# Mutational analysis of a helical minibinder against a DUF3127 domain

A tryptophan on a β-strand, with its broad indole ring, is the most distinctive residue of the site examined here. It shares the site with a second tryptophan, two tyrosines and several polar and charged residues, most of them on strands and a few in loops. The target was a DUF3127 domain-containing protein from the Bacteroidota/Chlorobiota group, and the sequence used may represent one domain of it.

Target sequence: MSFEIKGKVLKILDEQTGASKNGEWKRKDFVIETAEAYPKKICFSLWNDKIKQLETEAVEIGDEVRVMFNVASREYNGKWYNDITAYQIDNITRKEQEKGGIISPQPENEIINFDILASEEQDDDLPF

The binder was a helical miniprotein of 81 residues.

Starting sequence: PNAEALASKAFEDVFEEFELTEKEQEELTDMFGEFMIKQAEEIIEEGESDEEAIIERLWEILWPYYNYFRMLKEEEEEEEQ

Co-folded model of the target and the binder:
């Protein structure tokens, strides 16, 4: 199941790397804040070639982006842990600047925020 | 506190929890072993001395990497069919 959400980039974390017999792996996380009455923070992970999207989309702190992502969860010692993996980033701020502002942004936050919160991937397995 | 031993314990918990084969255990350790040892060293440098707490943090760190490892293995299985 894949999802998308819009938000303002708050933080871009340092890249982590490692090597194996089959080559190098890379992971880079970033955080967005949703544009709702009570903003939520979401940390996404990018792996390997997907990290390049931060450069090709010219993503900077403060930009509004649309993130397409997947969620998976696993239990360990009675606790549930989540993994939120981004696979595509669209930089809305950069696109608007390139067009010279002809197309006015529309507020789209209400639908995306409630759909994400209503997602069923985690709520019946939280052992808190 | 031995960072290598603590990282090995976190891997052993993953091996048992998900019933990894010996080949999968070797592949996972090859991919992420050095990284996990560095994470254990950092936790010890922060001053944490409770080995169970360190192992639990290491497992929490390891889970997204294990999930990525499983995704790669799933792709291999599809190509073989």
């Amino acid at each position: 199941m894949s999802f998308e959400i819009k938000g303002k980039v708050l933080k871009i974390l340092d890249e982590q790397t490692g090597a194996s017999k089959n080559g190098e792996w890379k992971r880079k996380d970033f955080v967005i804040e949703t544009a709702e009455a009570y903003p939520k923070k979401i940390c996404f992970s990018l792996w390997n070639d997907k990290i390049k999207q931060l450069e090709t989309e010219a993503v900077e702190i403060g930009d509004e982006v649309r993130v397409m992502f997947n969620v998976a969860s696993r239990e360990y010692n009675g606790k549930w842990y989540n993994d939120i993996t981004a696979y595509q980033i669209d930089n809305i701020t950069r696109k608007e600047q390139e067009k010279g502002g002809i197309i006015s942004p529309q507020p789209e936050n209400e639908i995306i925020n409630f759909d994400i919160l209503a997602s069923e991937e985690q709520d019946d397995d939280l052992p808190f | 506190p031995n960072a290598e031993a603590l990282a090995s314990k976190a891997f052993e918990d993953v091996f048992e929890e998900f019933e990894l084969t010996e080949k999968e255990q070797e592949e996972l350790t090859d991919m992420f072993g050095e990284f996990m040892i560095k994470q254990a060293e950092e936790i010890i440098e922060e001053g944490e001395s409770d080995e169970e707490a360190i192992i639990e943090r290491l497992w929490e760190i390891l889970w997204p990497y294990y999930n990525y490892f499983r995704m790669l293995k799933e792709e291999e299985e599809e190509e073989e069919q």

All structures and binding effects described here were predicted by computation, and none was measured in a laboratory. A script chose the mutations, and each design was compared with the parent sequence from which it was made, meaning the best design up to that point. The starting sequence could not be placed on the target with confidence.

## 1. Phe32Tyr, Glu56Val and Tyr65Phe

The first design combined Phe32Tyr in helix 2 of the binder with Glu56Val and Tyr65Phe in helix 3, and was predicted to bind more weakly. One ring gained a hydroxyl, another lost one, and an acidic side chain became a branched hydrocarbon. Neither sequence had a reliable binding mode, so no contact could explain the difference. The starting sequence remained the parent.

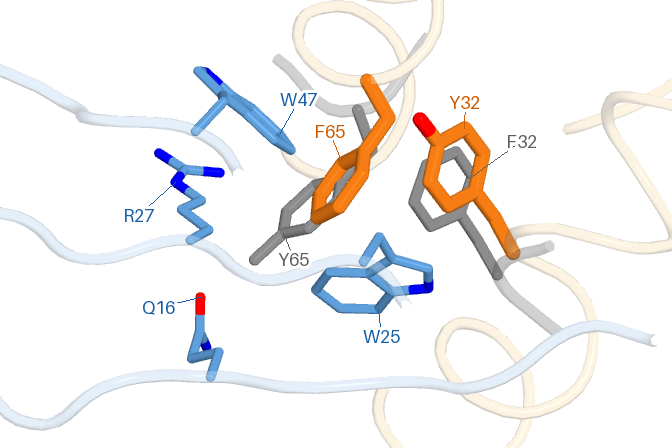
Binder mutations Tyr65Phe and Phe32Tyr, with old side chains in gray, new ones in orange, and target residues Gln16, Trp25, Arg27 and Trp47 in blue. In every panel, a dashed line is a polar contact in that particular model; the description keeps to bonds found in a majority of the models.

## 2. Glu56Tyr, Glu60Asp and Trp63Tyr

Glu56Tyr, Glu60Asp and Trp63Tyr, all in helix 3, were together predicted to be deleterious. They exchanged one acid for a ring, shortened another acid and reduced an indole to a phenol. The binder's placement stayed uncertain, and the decline could not be assigned to any one mutation. None was kept.

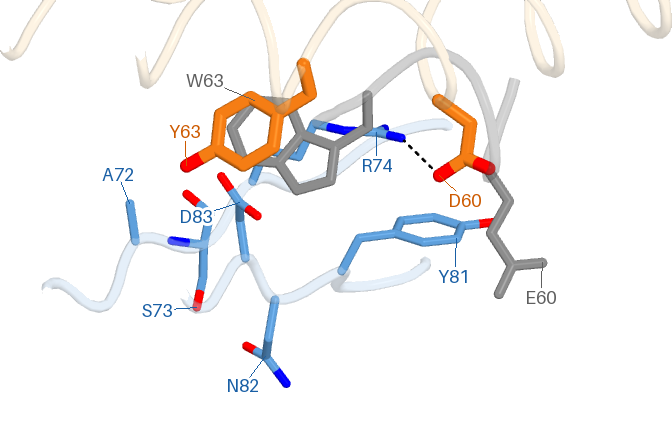
Binder mutations Trp63Tyr and Glu60Asp, with target residues including Ser73, Arg74, Tyr81 and Asp83.

## 3. Tyr68Gln

Tyr68Gln, in helix 3, was predicted to be neutral and was not adopted. A flexible amide replaced an aromatic ring, but with no defined interface before or after, the comparison said little about what this position would need in a bound complex.

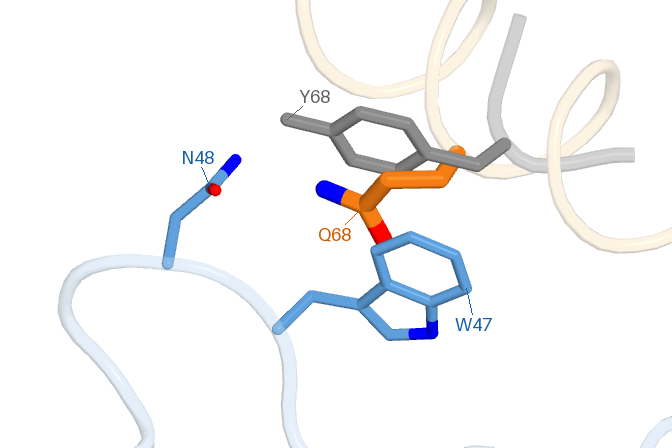
Binder mutation Tyr68Gln beside target Trp47 and Asn48.

## 4. Glu60Gly

With Glu60Gly in helix 3, the binder was predicted to bind more tightly, and this design became the parent sequence. For the first time it took up a well-defined position, in which Gly60 only grazed target Tyr81. Glycine usually costs a helix some stability and offers almost no contact surface, so the gain probably came from removing the glutamate, whose bulk or charge may have kept the helix from approaching the target's strands.

In this arrangement, binder helix 2 lay against target Trp25 and the nearby loop. Helix 3 stretched from target Tyr76 and Tyr81 across to Trp47, while helix 1 reached target Arg74.

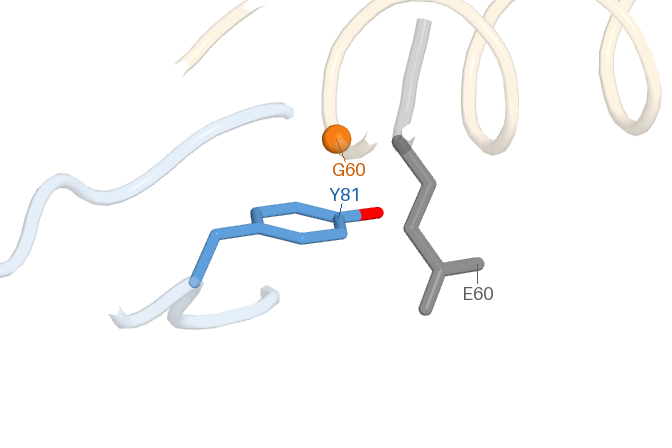
Binder mutation Glu60Gly beside target Tyr81.

## 5. Phe32Leu, Phe35Trp and Asn67Asp

Combining Phe32Leu and Phe35Trp in helix 2 with Asn67Asp in helix 3 was predicted to be strongly deleterious. In the parent sequence, both phenylalanines rested against target Trp25, and binder Asn67 formed a hydrogen bond with target Asp83. The mutant had no dependable placement and was discarded. Resizing the side chains around the target's indole may have spoiled their fit, and Asp67 would have faced another negative charge, but these effects were not separated.

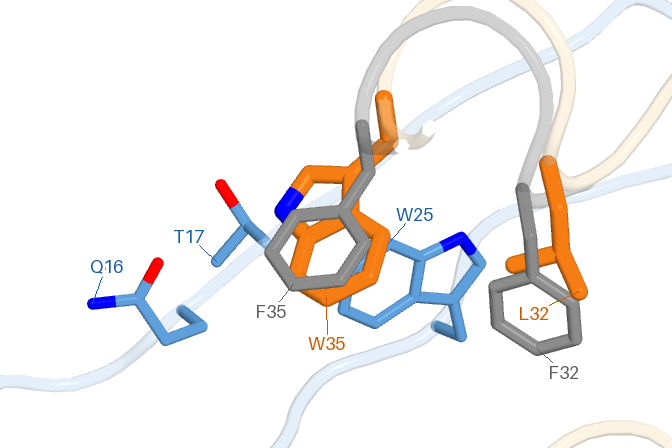
Binder mutations Phe35Trp and Phe32Leu, with target Gln16, Thr17 and Trp25.

## 6. Tyr68Arg

The design carrying Tyr68Arg in helix 3 was predicted to bind more weakly. The tyrosine had lain against target Trp47 and hydrogen-bonded to target Asn48, whereas arginine left the binding mode unresolved. A flexible, charged side chain was presumably a poorer partner for this indole than a flat ring. The neutral result for glutamine had come before any interface was defined. Tyrosine was retained.

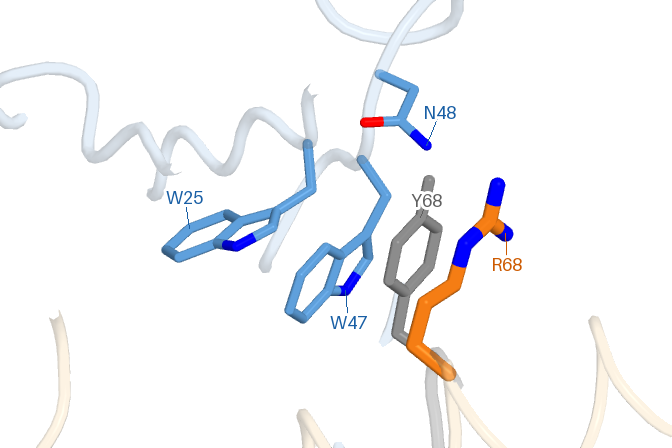
Binder mutation Tyr68Arg, with target Trp25, Trp47 and Asn48.

## 7. Glu17Gln

Glu17Gln, in helix 1, left predicted binding essentially unchanged. The glutamate had formed a salt bridge with target Arg74, and the uncharged glutamine instead hydrogen-bonded to the backbone of target Glu75. One polar interaction apparently compensated for the other, suggesting that the charge was dispensable. The parent sequence was kept.

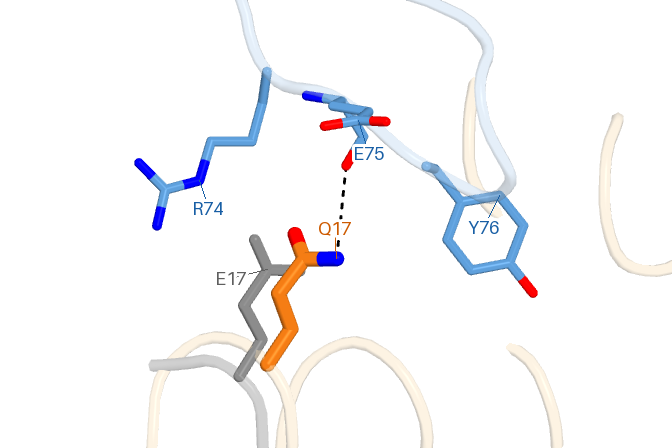
Binder mutation Glu17Gln near target Arg74, Glu75 and Tyr76.

## 8. Trp59Phe

Trp59Phe, in helix 3, was predicted to be deleterious and was not carried forward. The binder's indole had nestled against target Arg74, Tyr76 and Tyr81, and with phenylalanine the complex could no longer be modelled confidently. The smaller ring was probably unable to span the surface formed by the two tyrosines and the long arginine side chain.

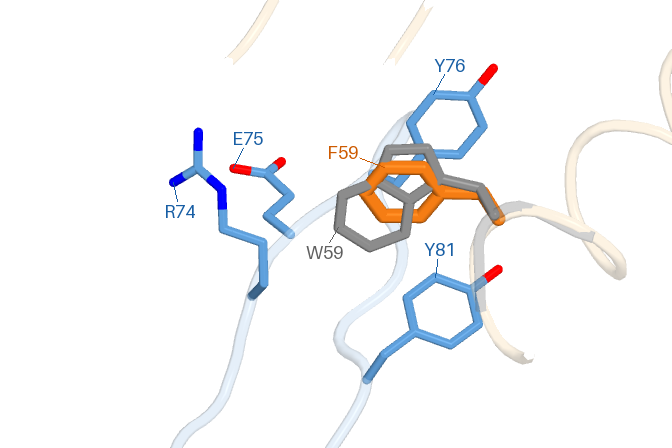
Binder mutation Trp59Phe, with target Arg74, Glu75, Tyr76 and Tyr81.

## 9. Met31Val

Introducing Met31Val into helix 2 gave a design predicted to bind far more weakly. The methionine had contacted target Ser20, while its backbone hydrogen-bonded to target Trp25. With valine, no clear binding mode remained. Valine is short, β-branched and less suited to helices, so it may have both lost the reach of methionine and disturbed the backbone at that hydrogen bond. Methionine stayed in place.

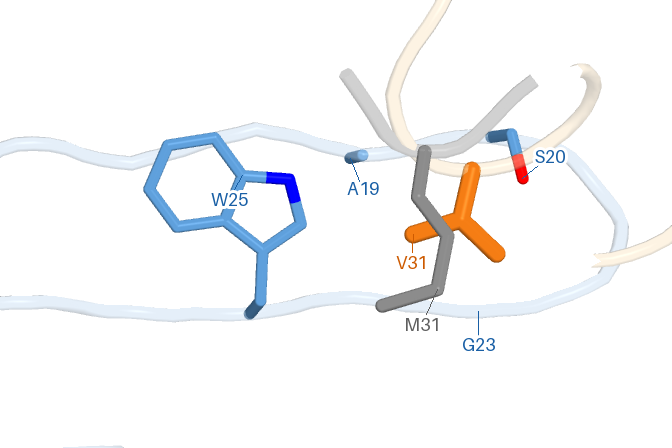
Binder mutation Met31Val, with target Ala19, Ser20, Gly23 and Trp25.

## 10. Asp30Pro

At the adjacent position in helix 2, Asp30Pro was predicted to be deleterious. The aspartate had sat against target loop residues Ser20 and Lys21, forming a hydrogen bond with the backbone of the latter. Proline's side chain cannot make that bond, and its ring can distort a helix. Either might explain why the binder's position became uncertain, and the mutation was dropped.

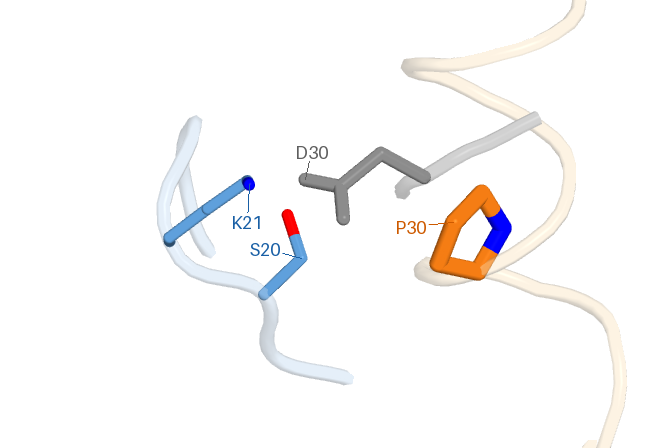
Binder mutation Asp30Pro beside target Ser20 and Lys21.

## 11. Trp63Tyr

Made alone, Trp63Tyr in helix 3 was predicted to be beneficial and entered the parent sequence. The tryptophan had contacted target Ala72, Ser73, Arg74 and Tyr81, with a hydrogen bond to the Tyr81 backbone. Tyrosine kept most of this packing, exchanged target Ala72 for Asp83, and hydrogen-bonded to the backbone of target Ser73 instead.

The phenol may have placed its polar group more favorably while still covering the strand surface. The same mutation had been part of design 2, a reminder that the outcome of a combination, on another parent sequence, need not apply to each member.

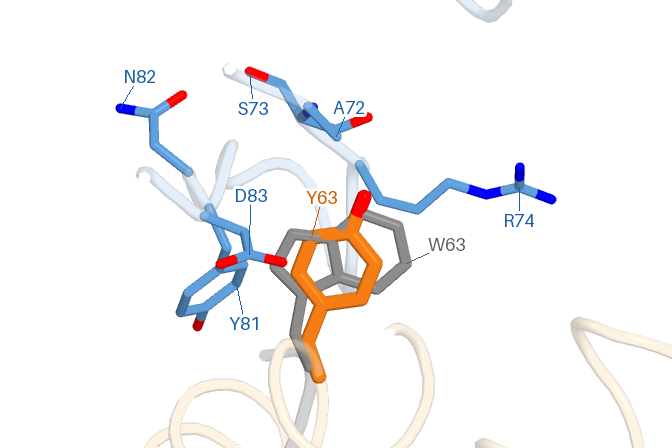
Binder mutation Trp63Tyr, with target Ala72, Ser73, Arg74, Tyr81, Asn82 and Asp83.

## 12. Glu56Asp and Tyr68Phe

The design pairing Glu56Asp and Tyr68Phe in helix 3 was predicted to bind more tightly, and both mutations were carried forward. Binder Glu56 had leaned on target Tyr76 and formed a salt bridge with target Lys79. The shorter aspartate gave these up for a hydrogen bond to target Asn77, while preserving its own backbone's hydrogen bond to target Tyr81.

Binder Phe68 lost the tyrosine's hydrogen bond to target Asn48 but lay against both that residue and target Trp47. Neither mutation could be credited alone, although the result suggested that the salt bridge and the hydroxyl were not essential.

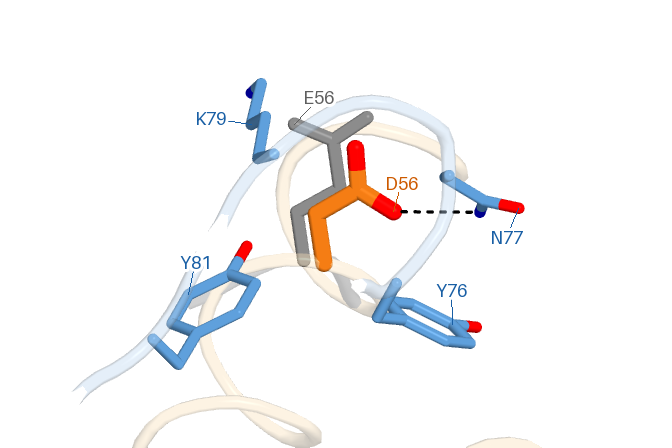
Binder mutation Glu56Asp, with target Tyr76, Asn77, Lys79 and Tyr81.

## 13. Trp59Phe

When Trp59Phe was made in helix 3 of the updated parent sequence, it was predicted to be strongly deleterious. This time the complex remained interpretable: phenylalanine still met target Tyr76 and Tyr81 but no longer reached target Arg74. This supported the inference that the full width of the indole was needed, and tryptophan was again retained.

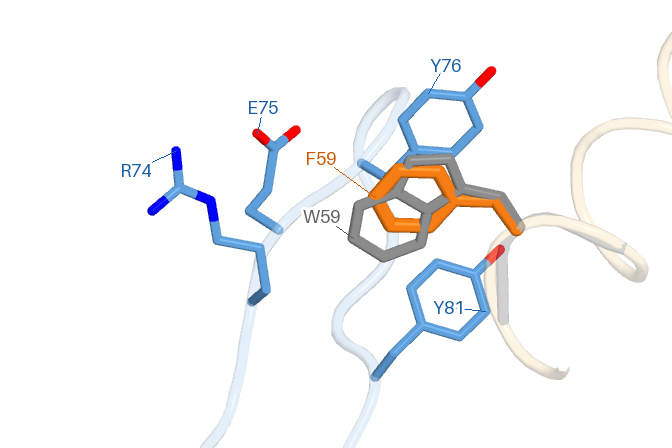
Binder mutation Trp59Phe beside target Arg74, Glu75, Tyr76 and Tyr81.

## 14. Phe32Tyr, Pro64Leu and Phe68Met

With Phe32Tyr in helix 2 and Pro64Leu and Phe68Met in helix 3, the binder was predicted to bind much more weakly. In the parent sequence these positions had contacted target Trp25, Asp83, and Trp47 with Asn48, respectively. The mutant could not be positioned reliably and was set aside. An added hydroxyl near one target tryptophan, a lost ring near the other, or a change in helix shape on removing proline could each have contributed.

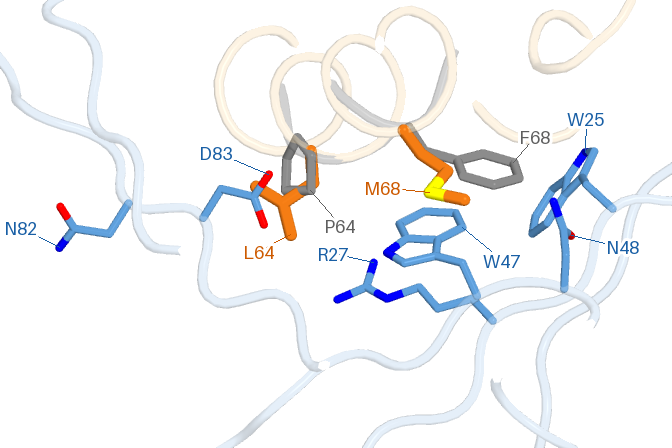
Binder mutations Phe68Met and Pro64Leu, with target residues including Trp25, Trp47, Asn48 and Asp83.

## 15. Asn2Lys, Glu17Gln and Tyr65Arg

Asn2Lys and Glu17Gln in helix 1, together with Tyr65Arg in helix 3, were predicted to be beneficial, giving a new parent sequence. Binder position 2 had no persistent target contact before or after. Binder Gln17 stayed against target Arg74 and again traded the salt bridge for a hydrogen bond to the target Glu75 backbone.

Binder Tyr65 had hydrogen-bonded to target Gln16 and Arg27 and packed against target Trp25, Arg27 and Trp47. Arginine kept the bond to Gln16 and the packing with Arg27 and Trp47, but lost the rest and brought a positive charge close to that of Arg27. These contacts did not readily explain the gain, and it could not be attributed to a single mutation.

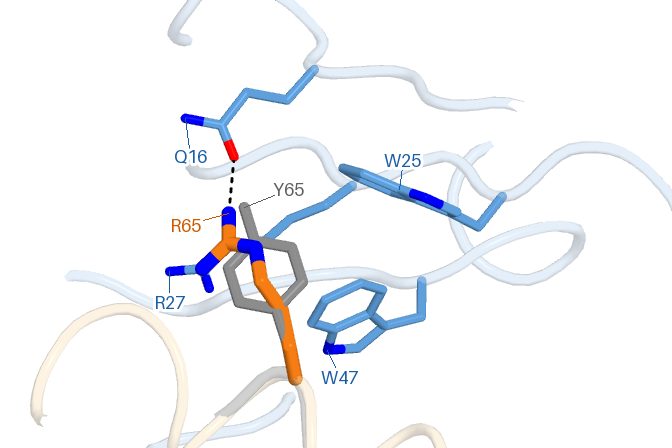
Binder mutation Tyr65Arg, with target Gln16, Trp25, Arg27 and Trp47.

## 16. Phe15Tyr, Phe35Tyr and Trp59Phe

Phe15Tyr, Phe35Tyr and Trp59Phe, in helices 1, 2 and 3 respectively, produced a design predicted to bind more weakly, which was not kept. Binder position 15 made no lasting target contact with either ring. Binder Tyr35 remained against target Trp25 and replaced packing against target Gln16 with a hydrogen bond. Binder Phe59 again fell short of target Arg74. Having twice been unfavorable alone, Trp59Phe was the likeliest cause, leaving the effects of the tyrosines unknown.

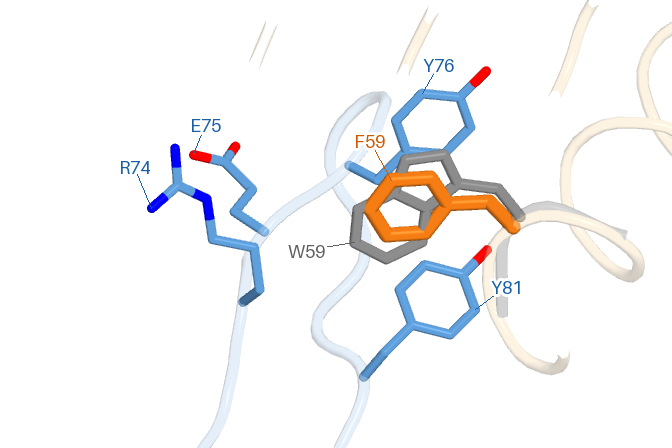
Binder mutation Trp59Phe near target Arg74, Glu75, Tyr76 and Tyr81.

## The resulting binder and the target's preferences

Design 15 was the best overall and was predicted to bind far more tightly than the starting sequence, through a confidently modelled interface. It carried Asn2Lys, Glu17Gln, Glu56Asp, Glu60Gly, Trp63Tyr, Tyr65Arg and Tyr68Phe.

Final sequence: PKAEALASKAFEDVFEQFELTEKEQEELTDMFGEFMIKQAEEIIEEGESDEEAIIDRLWGILYPRYNFFRMLKEEEEEEEQ

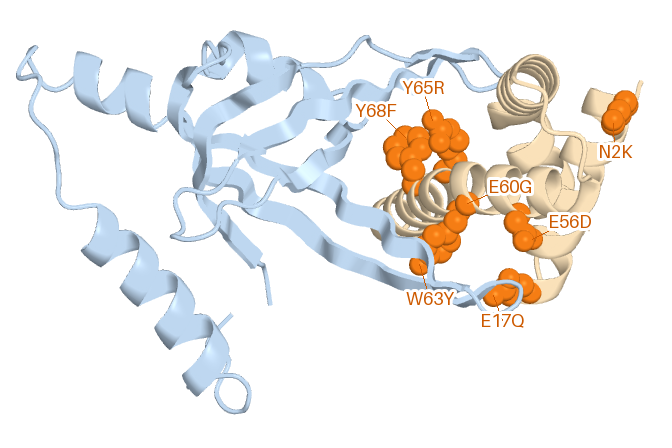
The final complex, with the target in pale blue, the binder in pale orange, and side chains differing from the start as orange spheres.

The predictions favored aromatic coverage of two target patches. Against target Arg74, Tyr76 and Tyr81, they preferred tryptophan at binder position 59, tyrosine at 63 and glycine at 60, each supported by a single-mutation comparison. Against target Trp25 and Trp47, they favored methionine at binder position 31 and an aromatic ring at 68. Phenylalanines at 32 and 35 completed this patch, although they were varied only in combinations.

Around these patches, the preferred binder made hydrogen bonds from Asp13, Gln17, Asp30, Asp56, Arg65 and Asn67 to target Tyr76, Glu75, Lys21, Asn77, Gln16 and Asp83, respectively. Salt bridges from binder positions 17 and 56 appeared unnecessary. The predictions argued against glutamate at binder position 60, a smaller ring at 59, valine at 31, proline at 30 and arginine at 68 and, more tentatively, against replacing binder Pro64 or placing an acid at 67, opposite target Asp83.